Engineer: A proline stands at the start of a helix in this site, on a gamma-glutamylcyclotransferase AIG2-like domain-containing protein from Imperialibacter.

The target, possibly one domain of that protein: MKKSDLIFVYGTLMSGFEGPCAVFLRKNASLLGEASCSGYLYRVSWYPGLVLSPEALAFGELYKIKESSEVTFWATLDEYEGVDPMLLVGDEYIRQQIDVRMDSKMLTAWTYLFTGPKKGKPIAGGRFYPDKSAL

The starting minibinder: MKRITFTPQAKRDIAAEMGRKYGVSETASNVTMDAAVDANRDGRSVEFQVNMALGEFLHRRYTPEEIDEVTADFVRLVEAAQ

This is the structural model for those sequences.
Amino acid sequence: MKKSDLIFVYGTLMSGFEGPCAVFLRKNASLLGEASCSGYLYRVSWYPGLVLSPEALAFGELYKIKESSEVTFWATLDEYEGVDPMLLVGDEYIRQQIDVRMDSKMLTAWTYLFTGPKKGKPIAGGRFYPDKSAL
Amino acid sequence: MKRITFTPQAKRDIAAEMGRKYGVSETASNVTMDAAVDANRDGRSVEFQVNMALGEFLHRRYTPEEIDEVTADFVRLVEAAQ
């Protein structure tokens, strides 16, 4: 099969977040565990953006999408991320398959890659946290 | 304490009204109604959770003040459907 049923999330959709769309994700996908990919995380606004690079690691979570939910899952997340569901492109993000590492395995997963202007330094340590003022 | 629930027709009617008045998608309306149900079940503020849900989908198109107005209207529709 050429299209993955996995999604890698590294920002406000992770399990530590309580926003309604993060809740939606947890109802419609199963958390597999922590994962990483080769890239940087940048602060876009109250949410981060992933930019691929061999120079750094970005950490997040890998989810397996429930088959019964697949159409609604992508419609919801693409809208949340501002991505056109036909073109997989939006003003700030594109949706694309990438290689992620979970434990000792390399897996292919969908993710949202940031395509806007990079502002400031990458997030140190490649991890985005729910309450950055408390960290 | 009364639980918030929706019939399939009520969901469709609320989504249609929100789409007509504010351009809120059916998908966004459904996530928002689920947020209301969950908040009510868990003893959390329904209005706050509806506002958060609408904000997640509308923040690129509406100001926070406009989202507050959409929230008030959404909550009124939820209450009327009970």

How does the binder meet that proline?

Analyst: It surrounds target P20 with side chains from its second and third helices, and reaches neighboring aromatic and charged residues. Every structure and outcome here reflects a model's prediction of the interface, not an experiment.

Engineer: What does A53L/E56I do?

Analyst: Predicted binding is much weaker. In the starting design, binder A53 rests on target P20, while E56 lies against target G19, P20 and Y80 and hydrogen-bonds to the backbone of C21. The variant cannot be placed reliably. Leucine may crowd the proline, and isoleucine cannot make that bond, but their effects aren't separable.

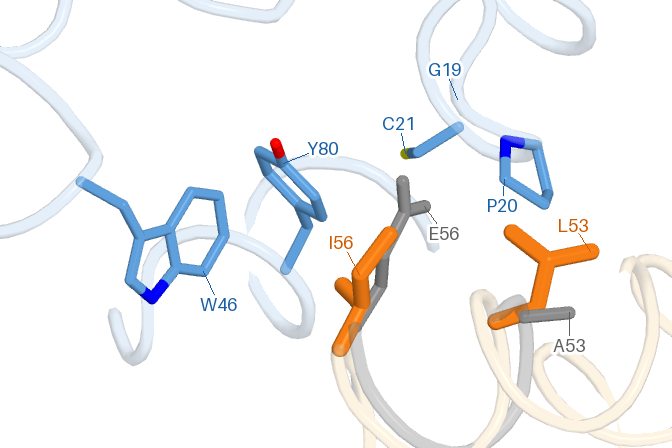
E56I and A53L laid onto the earlier pose near target G19, P20, C21 and Y80, with old side chains gray, new ones orange and target residues blue. Only one of the repeated predictions is pictured each time, with dashes for its possible hydrogen bonds; only those that persist from model to model count as bonds in the text.

Engineer: And A10Q/T27P?

Analyst: That pair is expected to help greatly, and becomes the running best. Binder position 10, in the first helix, makes no consistent target contact either way. In the second helix, T27 touched target T76, whereas P27 covers A75 too, and binder S25 now nestles against target E79. Proline may steady the start of its helix, though neither mutation is tried alone.

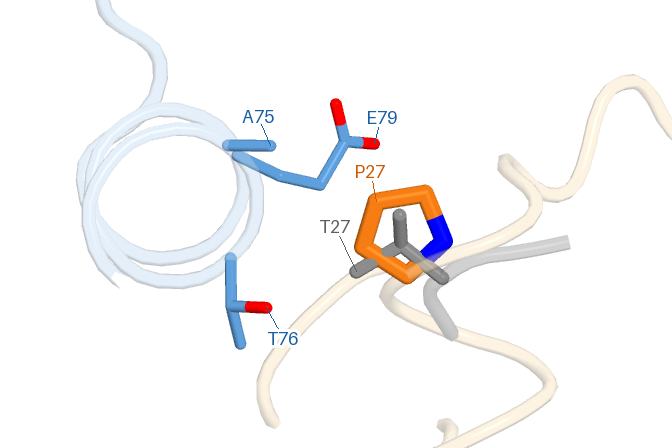
T27P beside target A75, T76 and E79.

Engineer: With those carried forward, what about H59P?

Analyst: It is a far poorer predicted binder. H59, in the binder's third helix, leans on target W46 and Y47; proline loses both and probably distorts the helix. Binder F57 gains contact with target C21 and R60 a hydrogen bond to target Y47, but binder A35 comes off the target's P20.

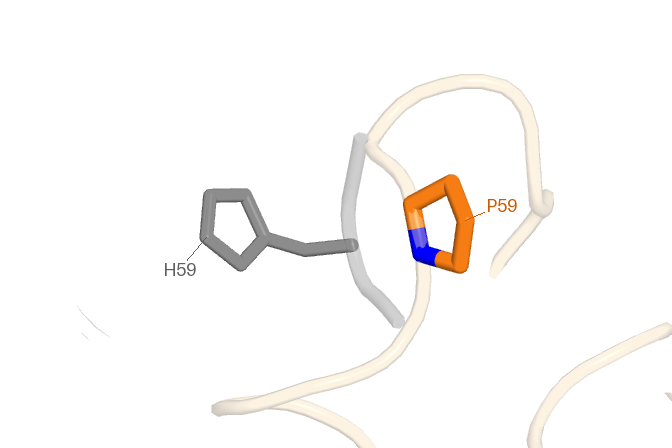
H59P, with the old binder laid onto the new pose and no target residue near enough to draw.

Engineer: How does V31A/M52Q fare?

Analyst: It is predicted to be very harmful. In the running best, binder V31 sits against target P20 and F24, and M52 also meets P20. The variant has no dependable docking. A smaller side chain and a more polar one plausibly weaken this hydrophobic cluster, in unknown shares.

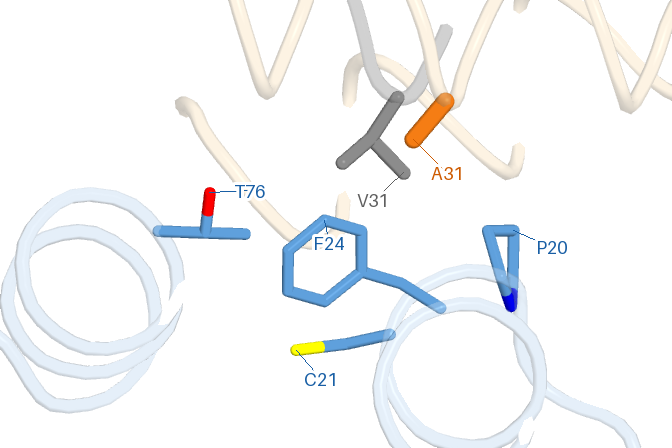
V31A near target P20, C21, F24 and T76.

Engineer: What happens with H59Y?

Analyst: Predicted binding falls sharply, and the model is unsure where the binder sits. Tyrosine keeps an aromatic ring to offer target W46 and Y47, but is longer than histidine and hydrogen-bonds differently. Taken with the proline result, this suggests the spot favors histidine's particular size and polarity.

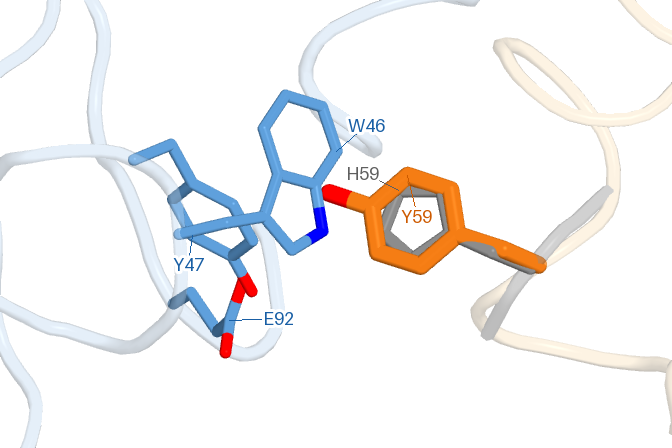
H59Y beside target W46, Y47 and E92.

Engineer: And M52I/F57Y?

Analyst: This is expected to hurt badly, and no trustworthy arrangement emerges. Binder M52 had touched target P20, while F57 had lain across target T76, E79 and Y80. Isoleucine is branched and less adaptable than methionine, and tyrosine adds a hydroxyl that needs room and a partner. Either could be responsible.

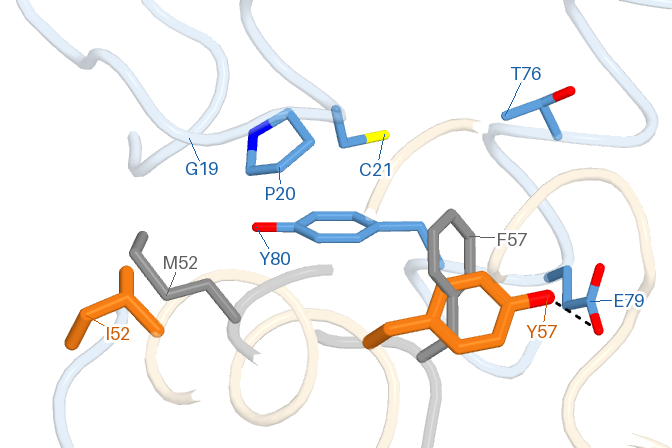
F57Y and M52I near target P20, C21, T76, E79 and Y80.

Engineer: What about R60H?

Analyst: The result is a much poorer predicted binder. R60, on the binder's third helix, hydrogen-bonds to the backbone of target Y80 and forms a salt bridge with E92. Histidine only grazes target Y47 and E92, presumably being too short and too weakly charged. Binder S25 also loses its snug fit with target E79, and M52 its contact with P20.

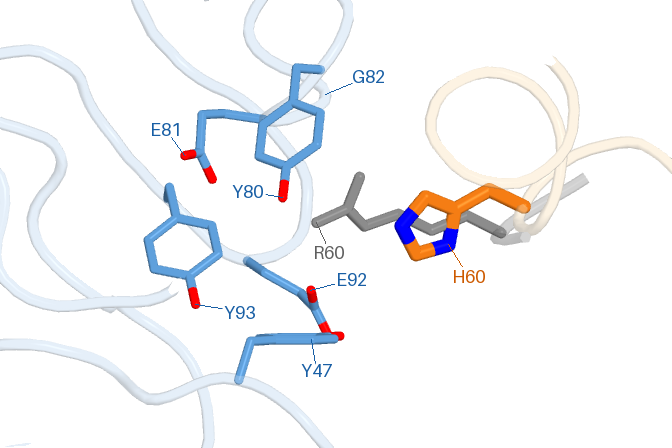
R60H among target Y47, Y80, E92 and Y93.

Engineer: How does D38E compare?

Analyst: Predicted binding is weaker. Both aspartate and glutamate at this position in the binder's second helix form a salt bridge with target K27, so the contacts don't explain the drop. The longer, more flexible side chain may cost more to hold in place.

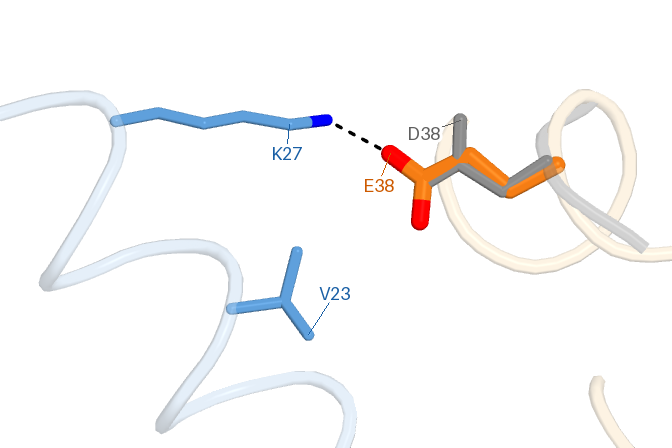
D38E beside target V23 and K27.

Engineer: What comes of V31T/M52L?

Analyst: The pair is predicted to be strongly harmful, leaving the binder's placement uncertain. Threonine resembles valine in shape but would bring a hydroxyl toward target P20 and F24. Leucine stays hydrophobic but presents a different outline to P20 than methionine does. Shape and polarity may both matter, although this variant cannot distinguish them.

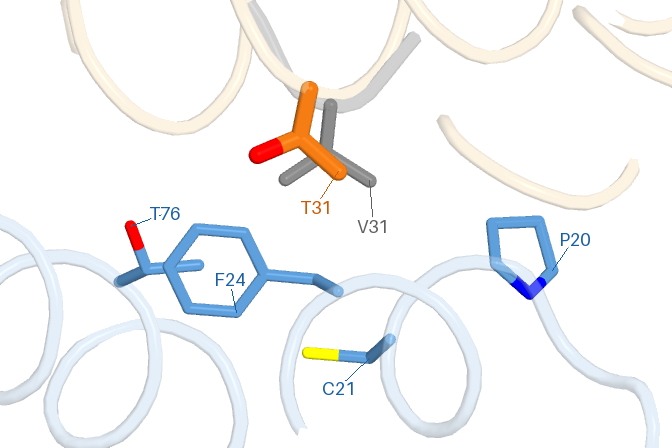
V31T near target P20, C21, F24 and T76.

Engineer: And P27L/D38L?

Analyst: Much weaker binding is predicted, with no credible model of the complex. Binder P27 had fitted against target A75 and T76, and D38 had paired with target K27. Leucine lacks the compact rigidity of the first and the charge of the second; which loss matters more is unresolved.

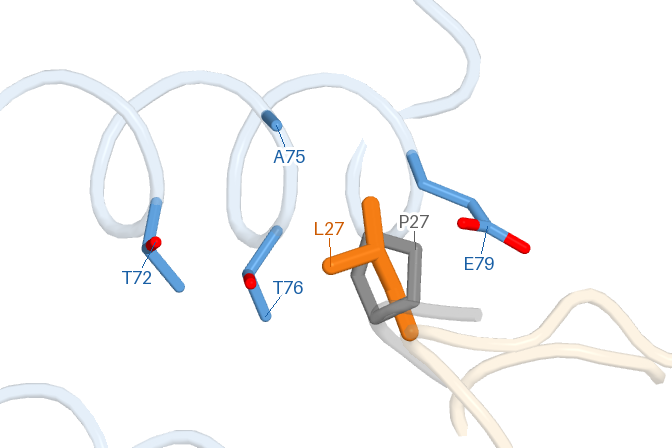
P27L beside target T72, A75, T76 and E79.

Engineer: What does E56N do?

Analyst: It is expected to hurt a great deal. Binder N56 still touches target Y80, but loses G19, P20 and the hydrogen bond to the C21 backbone, and binder F57 slips off target T76. Backbone amides at the start of a helix welcome a carboxylate, so glutamate's reach and charge probably both count.

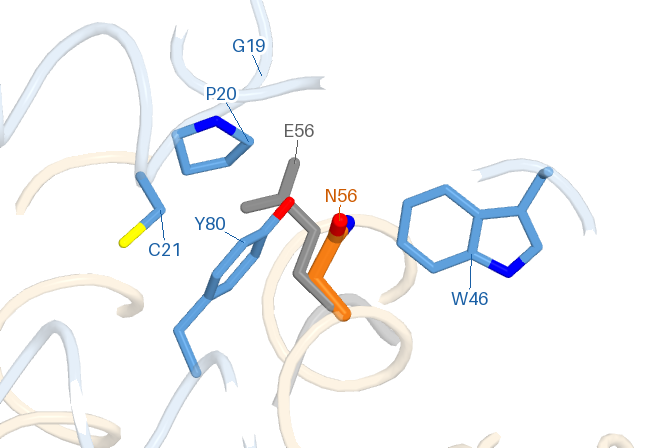
E56N near target G19, P20, C21 and Y80.

Engineer: How about V31A/A35Y?

Analyst: That is a far poorer predicted binder, and its position on the target is unclear. Binder V31 and A35 lie a helical turn apart, both touching target P20. Alanine could leave a gap beside target F24, while tyrosine could be too bulky for the space next to the proline.

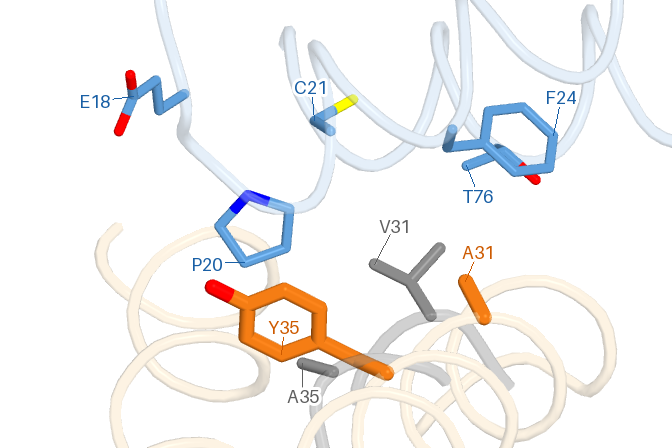
V31A and A35Y around target E18, P20, C21 and F24.

Engineer: And G19R, on the binder?

Analyst: It is predicted to be harmless, with no clear benefit, so the running best keeps glycine. This position in the binder's first helix makes no lasting target contact with either residue, which probably explains the tolerance.

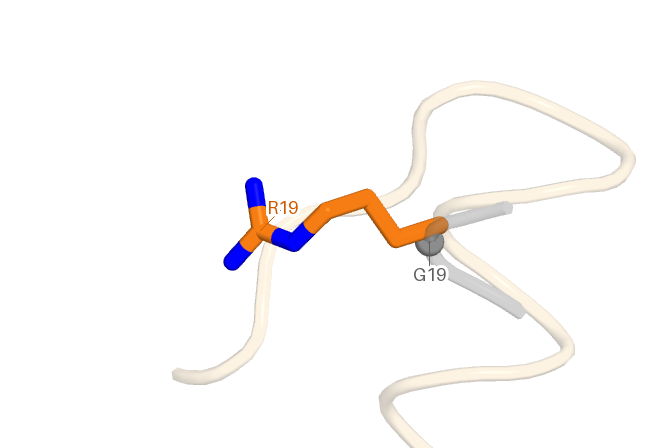
Binder G19R, with no target residue close enough to draw.

Engineer: What about E56R/F57Y?

Analyst: Predicted binding is far weaker, and the model settles on no reliable complex. Arginine reverses the charge where binder E56 met the backbone of target C21, while tyrosine alters the ring against target T76, E79 and Y80. The reversal fits the concern raised by E56N, but F57Y may contribute.

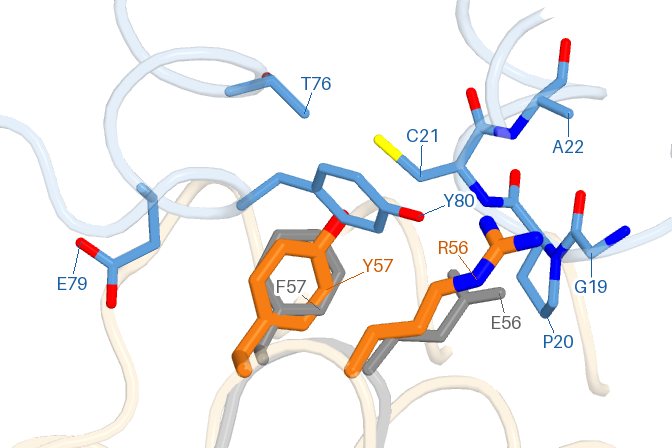
E56R and F57Y laid onto the earlier pose near target P20, C21, T76, E79 and Y80.

Engineer: And A35V/E56R?

Analyst: These are expected to hurt severely, with the docking again in doubt. Valine adds bulk where binder A35 met target P20, and arginine cannot accept the hydrogen bond from the target's C21 backbone. Losing glutamate may be enough, so this says little about valine alone.

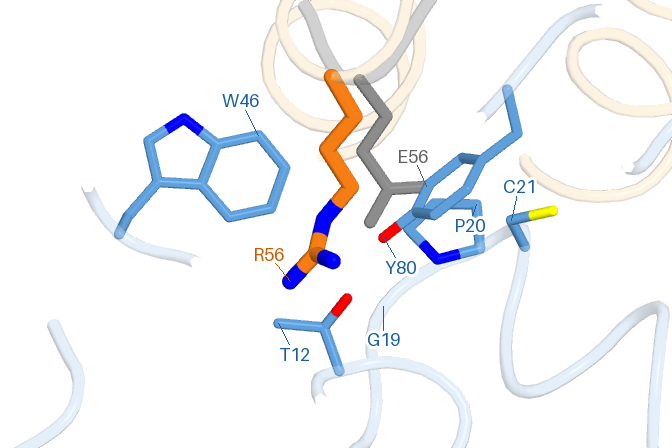
E56R laid onto the earlier pose near target G19, P20, C21 and Y80.

Engineer: What does Q49W do?

Analyst: It is a better predicted binder, and becomes the running best. Q49, in the binder's third helix, only brushed target P20, whereas tryptophan lies against it. Aromatic faces pair well with proline rings, which may explain the gain. R44, in a binder loop, also picks up a salt bridge with target E18.

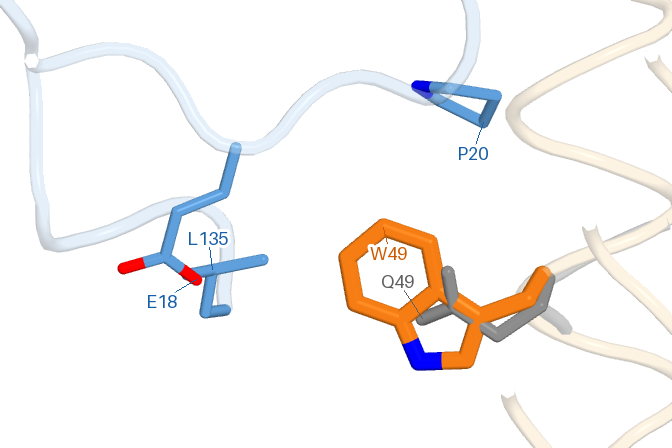
Q49W beside target E18, P20 and L135.

Engineer: Which design is best overall?

Analyst: The one carrying A10Q/T27P/Q49W. Its predicted binding is much stronger than the starting design's, and its interface is modelled with confidence.

Its sequence: MKRITFTPQQKRDIAAEMGRKYGVSEPASNVTMDAAVDANRDGRSVEFWVNMALGEFLHRRYTPEEIDEVTADFVRLVEAAQ

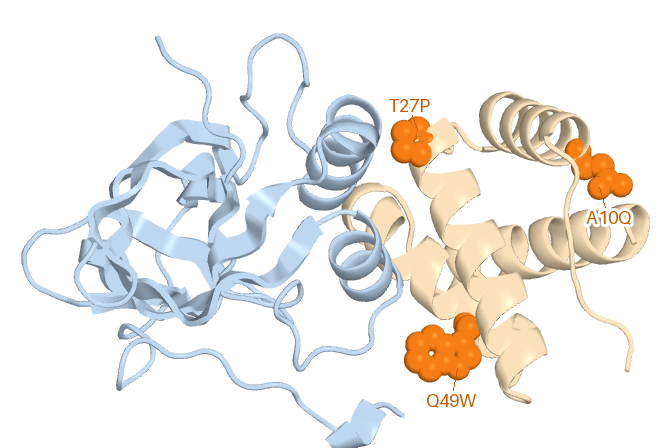
The final complex, with the target pale blue, the binder pale orange and side chains that differ from the start as orange spheres.

Engineer: So what does this target want from a binder?

Analyst: The predictions favor a close, hydrophobic enclosure for target P20: binder V31 and M52, small alanines at 35 and 53, and tryptophan at 49. They favor glutamate at 56 for the target's C21 backbone, histidine at 59 against W46 and Y47, and arginine at 60 for the Y80 backbone and E92. Around these, binder F57 covers target C21, T76, E79 and Y80, and P27 meets A75 and T76. Binder S25 hydrogen-bonds to target E79, while D38 and R44 pair with target K27 and E18.

They argue against shortening the side chains at 56 and 60, putting proline or tyrosine at 59, or lengthening the acid at 38. Changes at 31, 35, 52, 53 and 57 also look risky, though that evidence comes only from paired mutations. Extra bulk is favored at 49, where the original side chain hardly reached the proline.